Mutating a minibinder against a Paenibacillus WXG100 protein

The starting design is a 90-residue, three-helix minibinder lying along the helices of its target, a WXG100 family type VII secretion target from Paenibacillus.

Target sequence: MPIRPDVGKLQSIASKLRSNSNKLENERSSINSNVQSMIWKGRVYQHFMDDFRDTTQRMRTTANDMEQFARRLEALANQFKQEDLEEERRERERQERERQERERQRAAAAAATAAAKKK

Starting design: MSDKKKKKVNELLDKLEKELDAAGDPKTLDDAPKEFVDDMYEAEGDSDDDKYPPKSFRKVVRRVRRLLKKYSFLEAIMEFLEFILEILSS

Binder helix 1 runs from target I3 to N20, setting leucines against I13 and L17 and acidic side chains against K9 and K16. Helix 2 and the following loop lie near target W40, V44 and F48. Helix 3 supplies a long, mostly hydrophobic stripe that passes target I31, M59, M66 and F69.

All structures and the effects of all mutations are inferred by computation, not measured. Each step modifies the best design so far, called the incumbent, and is compared with it.

Step 1. The mutations are D to S at position 3 and R to I at position 63. Binder D3 grazes target I3, while R63, in helix 3, hydrogen-bonds to target S30 and rests against I31. The predicted interface is about as stable as before, and the starting design stays. Neither new residue makes a steady contact, so the bond to S30 appears dispensable.

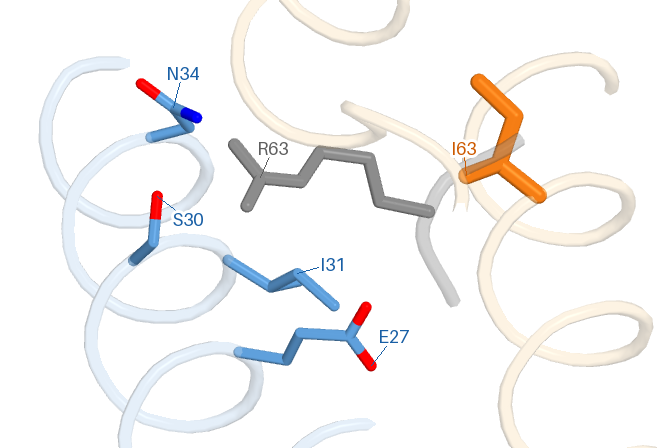
R to I at binder position 63 near target E27, S30, I31 and N34, with the old side chain gray, the new one orange and target residues blue. These views use one predicted model apiece and draw its polar contacts as dashes; some don't hold up in repeat predictions, and the text doesn't count them.

Step 2. Y to H at position 71 changes a helix 3 residue lying against target R58, M59 and T62. One would expect this variant to bind far more tightly, and it becomes the incumbent. H71 keeps those neighbors, adds target L24 and hydrogen-bonds to T62. The smaller ring probably fits this partly polar site better while offering the threonine hydroxyl a partner. Farther away, binder D50 gains contact with target V44, and binder F57 with target F48.

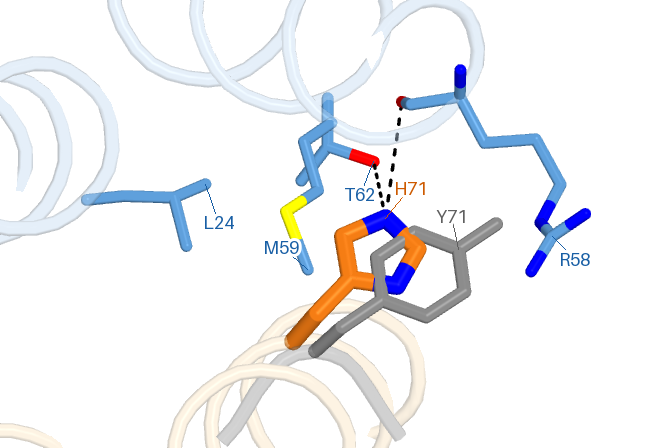
Y to H at binder position 71, with target L24, R58, M59 and T62.

Step 3. S to D at position 47 comes with K to Y at position 70. Binder S47, in a loop, has no steady contact, and K70, in helix 3, only brushes target N20, K23 and L24. The variant is a better predicted binder, and both mutations carry forward. Y70 settles against all three residues and hydrogen-bonds to the side chain and backbone of N20. Binder P26 also meets target K23 and E27. Since D47 makes no steady contact, the tyrosine is the likelier contributor, though it is not tested alone.

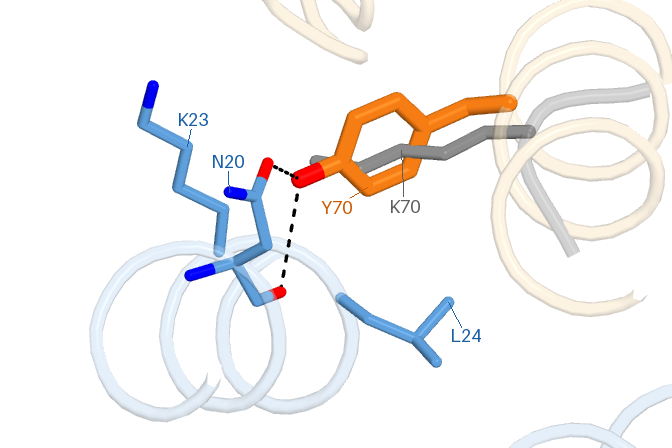
K to Y at binder position 70, with target N20, K23 and L24.

Step 4. E to D at position 17 shortens a helix 1 side chain that forms salt bridges with target K9 and K16, hydrogen-bonds to S12 and touches I13. Expected binding is essentially unaltered, so E17 stays. D17 retains all these interactions, perhaps because the flexible lysines can reach a shorter acid.

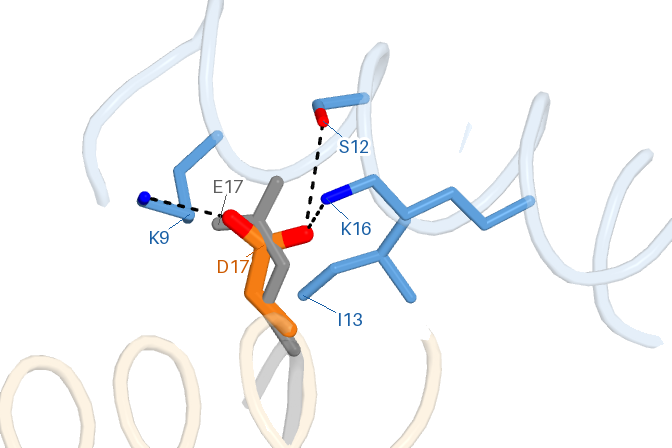
E to D at binder position 17, with target K9, S12, I13 and K16.

Step 5. L to Y at position 13 alters the helix 1 residue nestled among target P5, L10 and I13. The modelled interface is less stable, and the incumbent stands. Y13 keeps P5 and I13 but trades L10 for K9, while binder L81 and L88 lose their contacts with target L73 and P5, respectively. The bulky, polar-tipped ring probably fits this hydrophobic patch poorly and disturbs nearby packing.

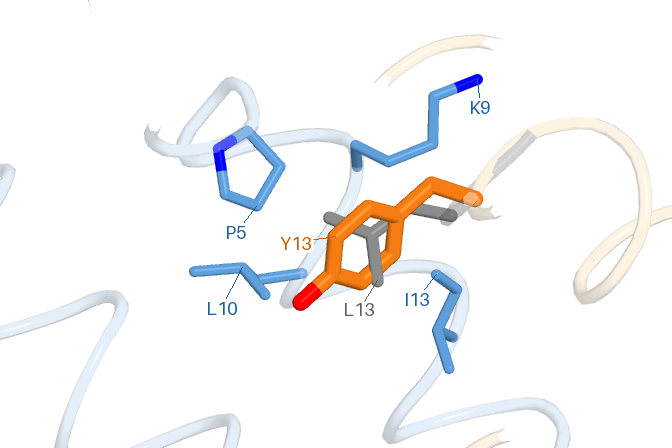
L to Y at binder position 13, with target P5, K9, L10 and I13.

Step 6. The mutations are R to K at position 63 and Y to R at position 70. In the incumbent, R63 has a salt bridge to target E27 besides its S30 and I31 contacts, and Y70 covers target N20, K23 and L24. One would expect far weaker binding, and neither mutation is kept. K63 retains only I31. R70 pairs with E27 but gives up all the tyrosine's contacts, and binder P26 loses target K23 and E27. Since position 63 tolerates isoleucine in step 1, losing the ring is the likelier cause, although the two effects are not separated.

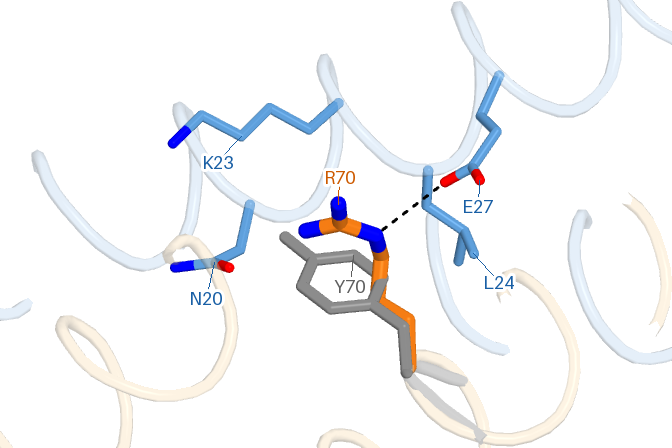
Y to R at binder position 70, with target N20, K23, L24 and E27.

Step 7. D to E at position 3 lengthens an acid at the start of helix 1 that skims target P2 and I3. The variant is predicted to be about as good a binder as the incumbent, which stays. E3 just grazes I3, consistent with a peripheral position that contributes little.

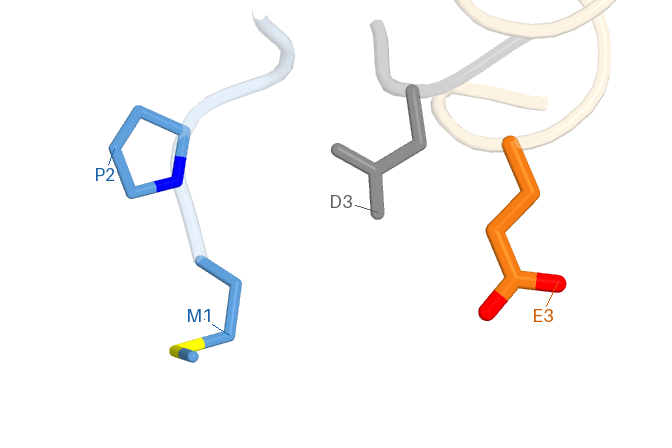
D to E at binder position 3, with target M1 and P2.

Step 8. L to Y at position 74 changes a helix 3 residue seated between target N20, L24 and M66. Expected binding is greatly diminished, and L74 stays. Y74 gains a hydrogen bond to N20 and keeps M66 but loses L24. Its neighbors lose contacts too: binder Y70 with target K23, and binder H71 with target L24. The ring likely crowds a leucine-sized space, at a cost the new bond cannot repay.

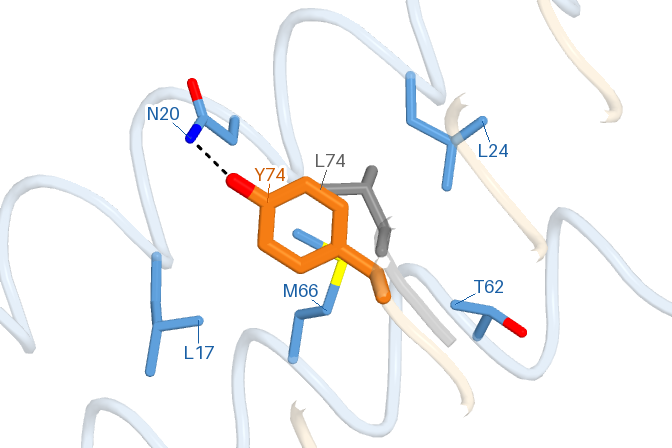
L to Y at binder position 74, with target L17, N20, L24, T62 and M66.

Step 9. K to L at position 7 replaces a helix 1 lysine leaning on target I3. The computed interface is about as stable as before, and the mutation is dropped. L7 makes no steady contact, suggesting that the lysine's contact matters little and that added hydrophobicity finds no use here.

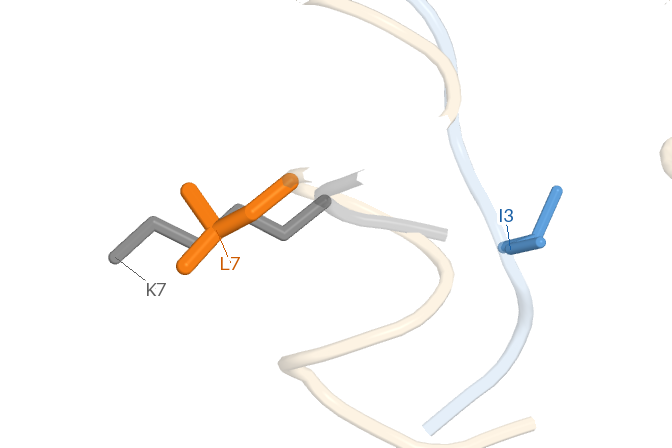
K to L at binder position 7, with target I3.

Step 10. E to D at position 17 returns, now with R to Y at position 63. Binder E17 bridges target K9 and K16, while R63 engages target E27, S30 and I31. One would expect weaker binding, so the incumbent remains. D17 keeps only I13 and K16 this time. Y63 hydrogen-bonds to E27 and lies against I31, but binder L67, one turn along, loses target L24 and R28. Because D17 alone is neutral in step 4, suspicion falls on the tyrosine, or on the combination. The ring may disturb the seating of L67.

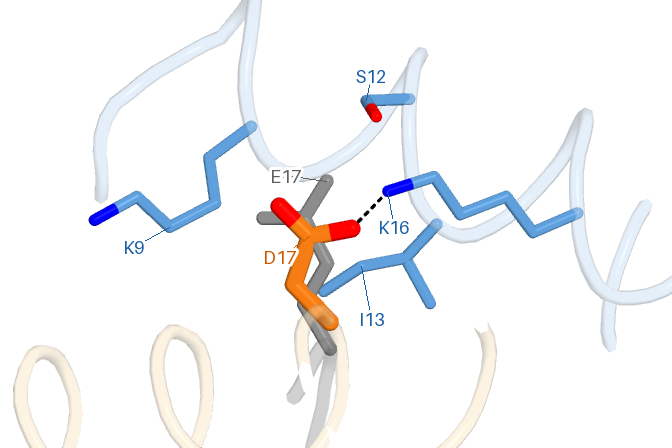
E to D at binder position 17, with target K9, S12, I13 and K16.

Step 11. Four mutations come together: K to D at position 27, D to I at position 50, S to E at position 56 and Y to R at position 70. Binder K27, D50 and S56 lightly touch target E27, the K41–G42 loop and M38, respectively, while Y70 has its extensive contacts around target N20. The variant is a worse predicted binder and is set aside. The first three replacements make no steady contacts, R70 merely brushes target K23 and L24, and binder P26 again loses its partners. Binder D39 also comes near the like-charged target D51. Losing Y70 is a plausible cause, as in step 6, but is not isolated.

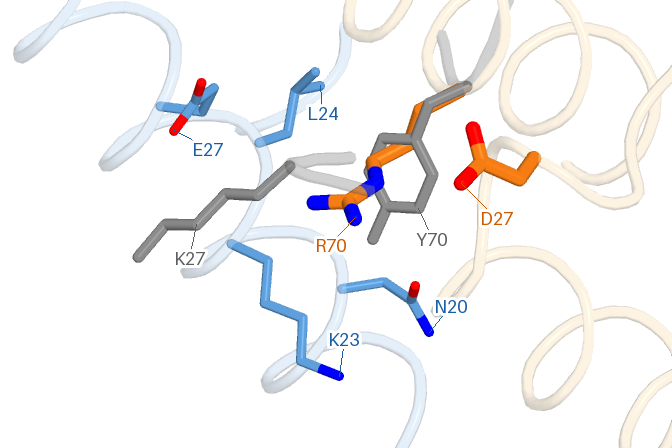
Y to R at binder position 70 and K to D at position 27, with target N20, K23, L24 and E27.

Step 12. K to E at position 51 reverses the charge of a loop residue at the fringe of target W40 and K41. Expected binding is about the same, and K51 stays. E51 remains just as loosely associated and forms no salt bridge with K41, probably because it is too exposed for its charge to matter.

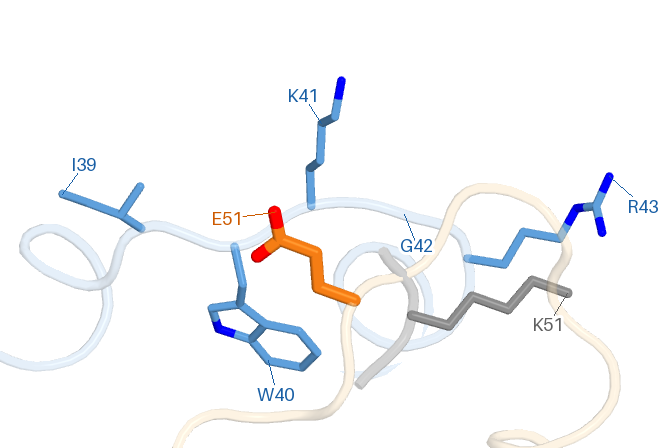
K to E at binder position 51, with target I39, W40, K41, G42 and R43.

Step 13. P to D at position 26 changes a residue in the loop after helix 1 that rests against target K23 and E27. The modelled interface is less stable, so the proline stays. D26 only grazes K23, and binder E17 loses its salt bridge to target K16. Proline may hold the loop in a useful shape, whereas aspartate loosens it and could be repelled by target E27.

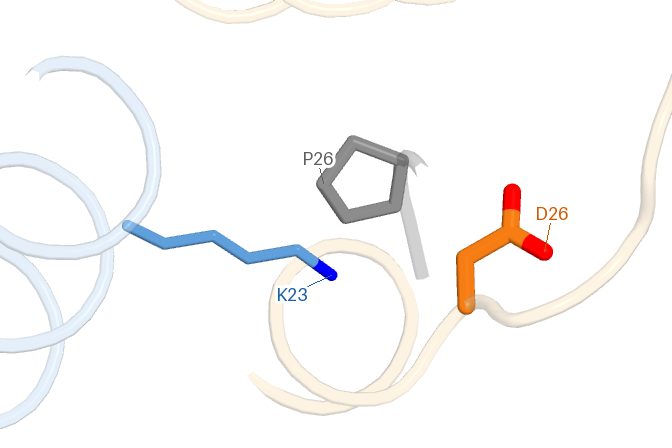
P to D at binder position 26 near target K23, with the old binder overlaid on the new pose.

Step 14. The mutations are K to N at position 6, D to R at position 39, H to K at position 71 and M to L at position 78. Binder K6 touches target I3, and D39, in helix 2, has no steady contact. H71 meets target L24, R58, M59 and T62, and M78 sits against target D65, M66 and F69. One would expect tighter binding, and all four enter the incumbent. N6 hydrogen-bonds to the backbone of target I3 and also reaches R4 and P5. R39 makes a backbone hydrogen bond with target H47, and L78 keeps the methionine's neighbors. K71 loses L24 and the hydrogen bond to T62, but binder E75 now bonds to that threonine. No single mutation can be credited. Histidine itself is evidently not required at 71, so part of the gain in step 2 may come from removing the tyrosine.

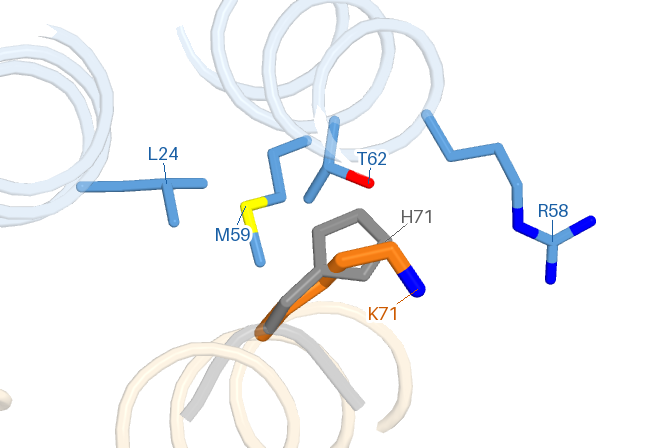
H to K at binder position 71, with target L24, R58, M59 and T62.

Step 15. R to Q at position 63 removes the charge from the residue engaging target E27, S30 and I31. The variant is predicted to be about as good a binder, and R63 is retained. Q63 keeps I31 and hydrogen-bonds to target N34 instead. The salt bridge with E27 thus seems replaceable.

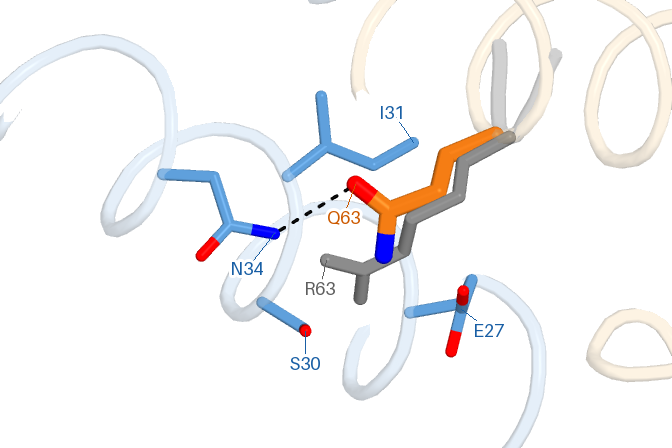
R to Q at binder position 63, with target E27, S30, I31 and N34.

Step 16. D to N at position 21 is paired with L to G at position 68. Binder D21 forms a salt bridge with target K16, and L68 lies against target T55 and M59. Expected binding is essentially unaltered, and the incumbent stands. N21 substitutes a hydrogen bond to K16, while G68 hardly reaches M59. The contacts do not explain why losing a leucine costs so little.

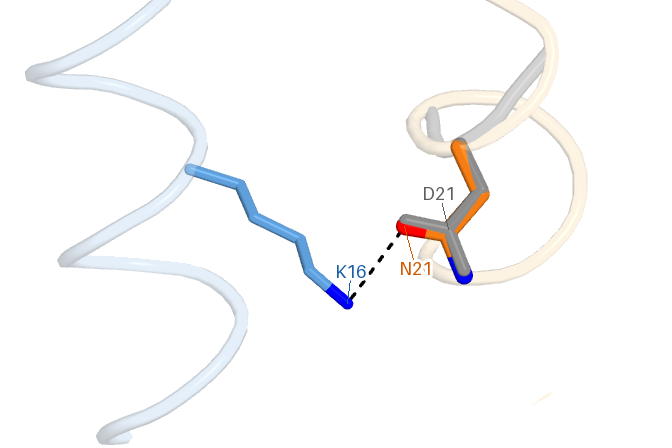
D to N at binder position 21, with target K16.

Step 17. The mutations are R to K at position 39, G to D at position 45, E to D at position 75 and L to I at position 78. Binder R39 bonds to target H47, G45 has no steady contact, E75 bonds to target T62, and L78 meets target D65, M66 and F69. The predicted interface is about as stable as before, so none is adopted. K39 and D45 make no steady contacts, while D75 and I78 preserve their predecessors' interactions. Binder F36 gains target D51 and F52, and binder E82 loses a salt bridge to target R72. The mostly conservative swaps may be tolerated, or small effects may cancel.

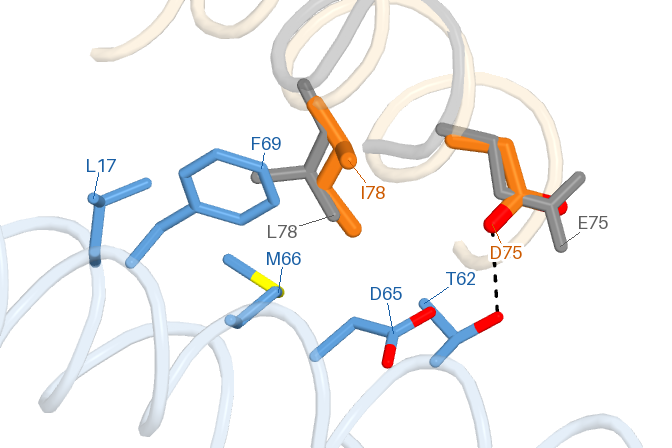
L to I at binder position 78 and E to D at position 75, with target L17, T62, D65, M66 and F69.

The best design is the one from step 14. It differs from the start at N6, R39, D47, Y70, K71 and L78, has a confidently modelled interface and is predicted to bind far better than the starting design.

Final design: MSDKKNKKVNELLDKLEKELDAAGDPKTLDDAPKEFVDRMYEAEGDDDDDKYPPKSFRKVVRRVRRLLKYKSFLEAILEFLEFILEILSS

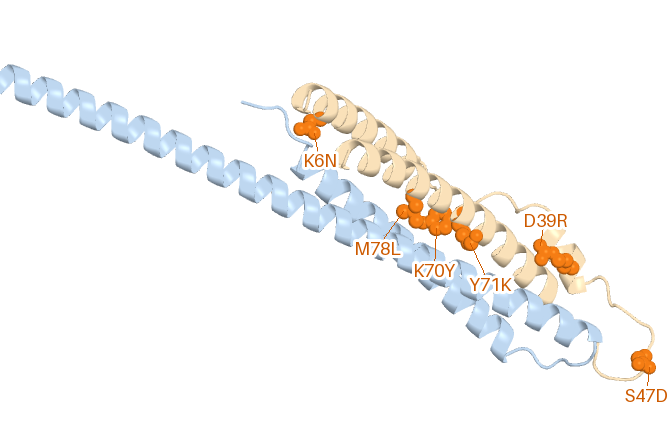
The final complex, with the target pale blue, the binder pale orange and side chains that differ from the start shown as orange spheres.

For this target, the predictions favor a closely fitted hydrophobic stripe with polar partners along its edges. Leucine is preferred to tyrosine at binder position 13, against target L10 and I13, and at 74, against target N20 and M66. At 78, methionine, leucine and isoleucine all cover target M66 and F69. Binder F57, V64, L67, L81 and L85 complete the stripe but are not varied here.

Beside the stripe, the predictions favor tyrosine at binder position 70, for packing and hydrogen bonding around target N20, and proline at 26, near target K23. Position 71 does well with histidine or, in combination, lysine, with target T62 receiving a hydrogen bond from position 71 or 75. Either acid at 17 can pair with target K9 and K16. Positions 3, 7 and 51 appear permissive, and 63 accepts arginine, glutamine or isoleucine.

The substitutions to avoid are tyrosine at 13, 71 and 74 and aspartate at 26, and probably tyrosine at 63 and arginine at 70. In these predictions, a new hydrogen bond or salt bridge does not make up for disturbed packing.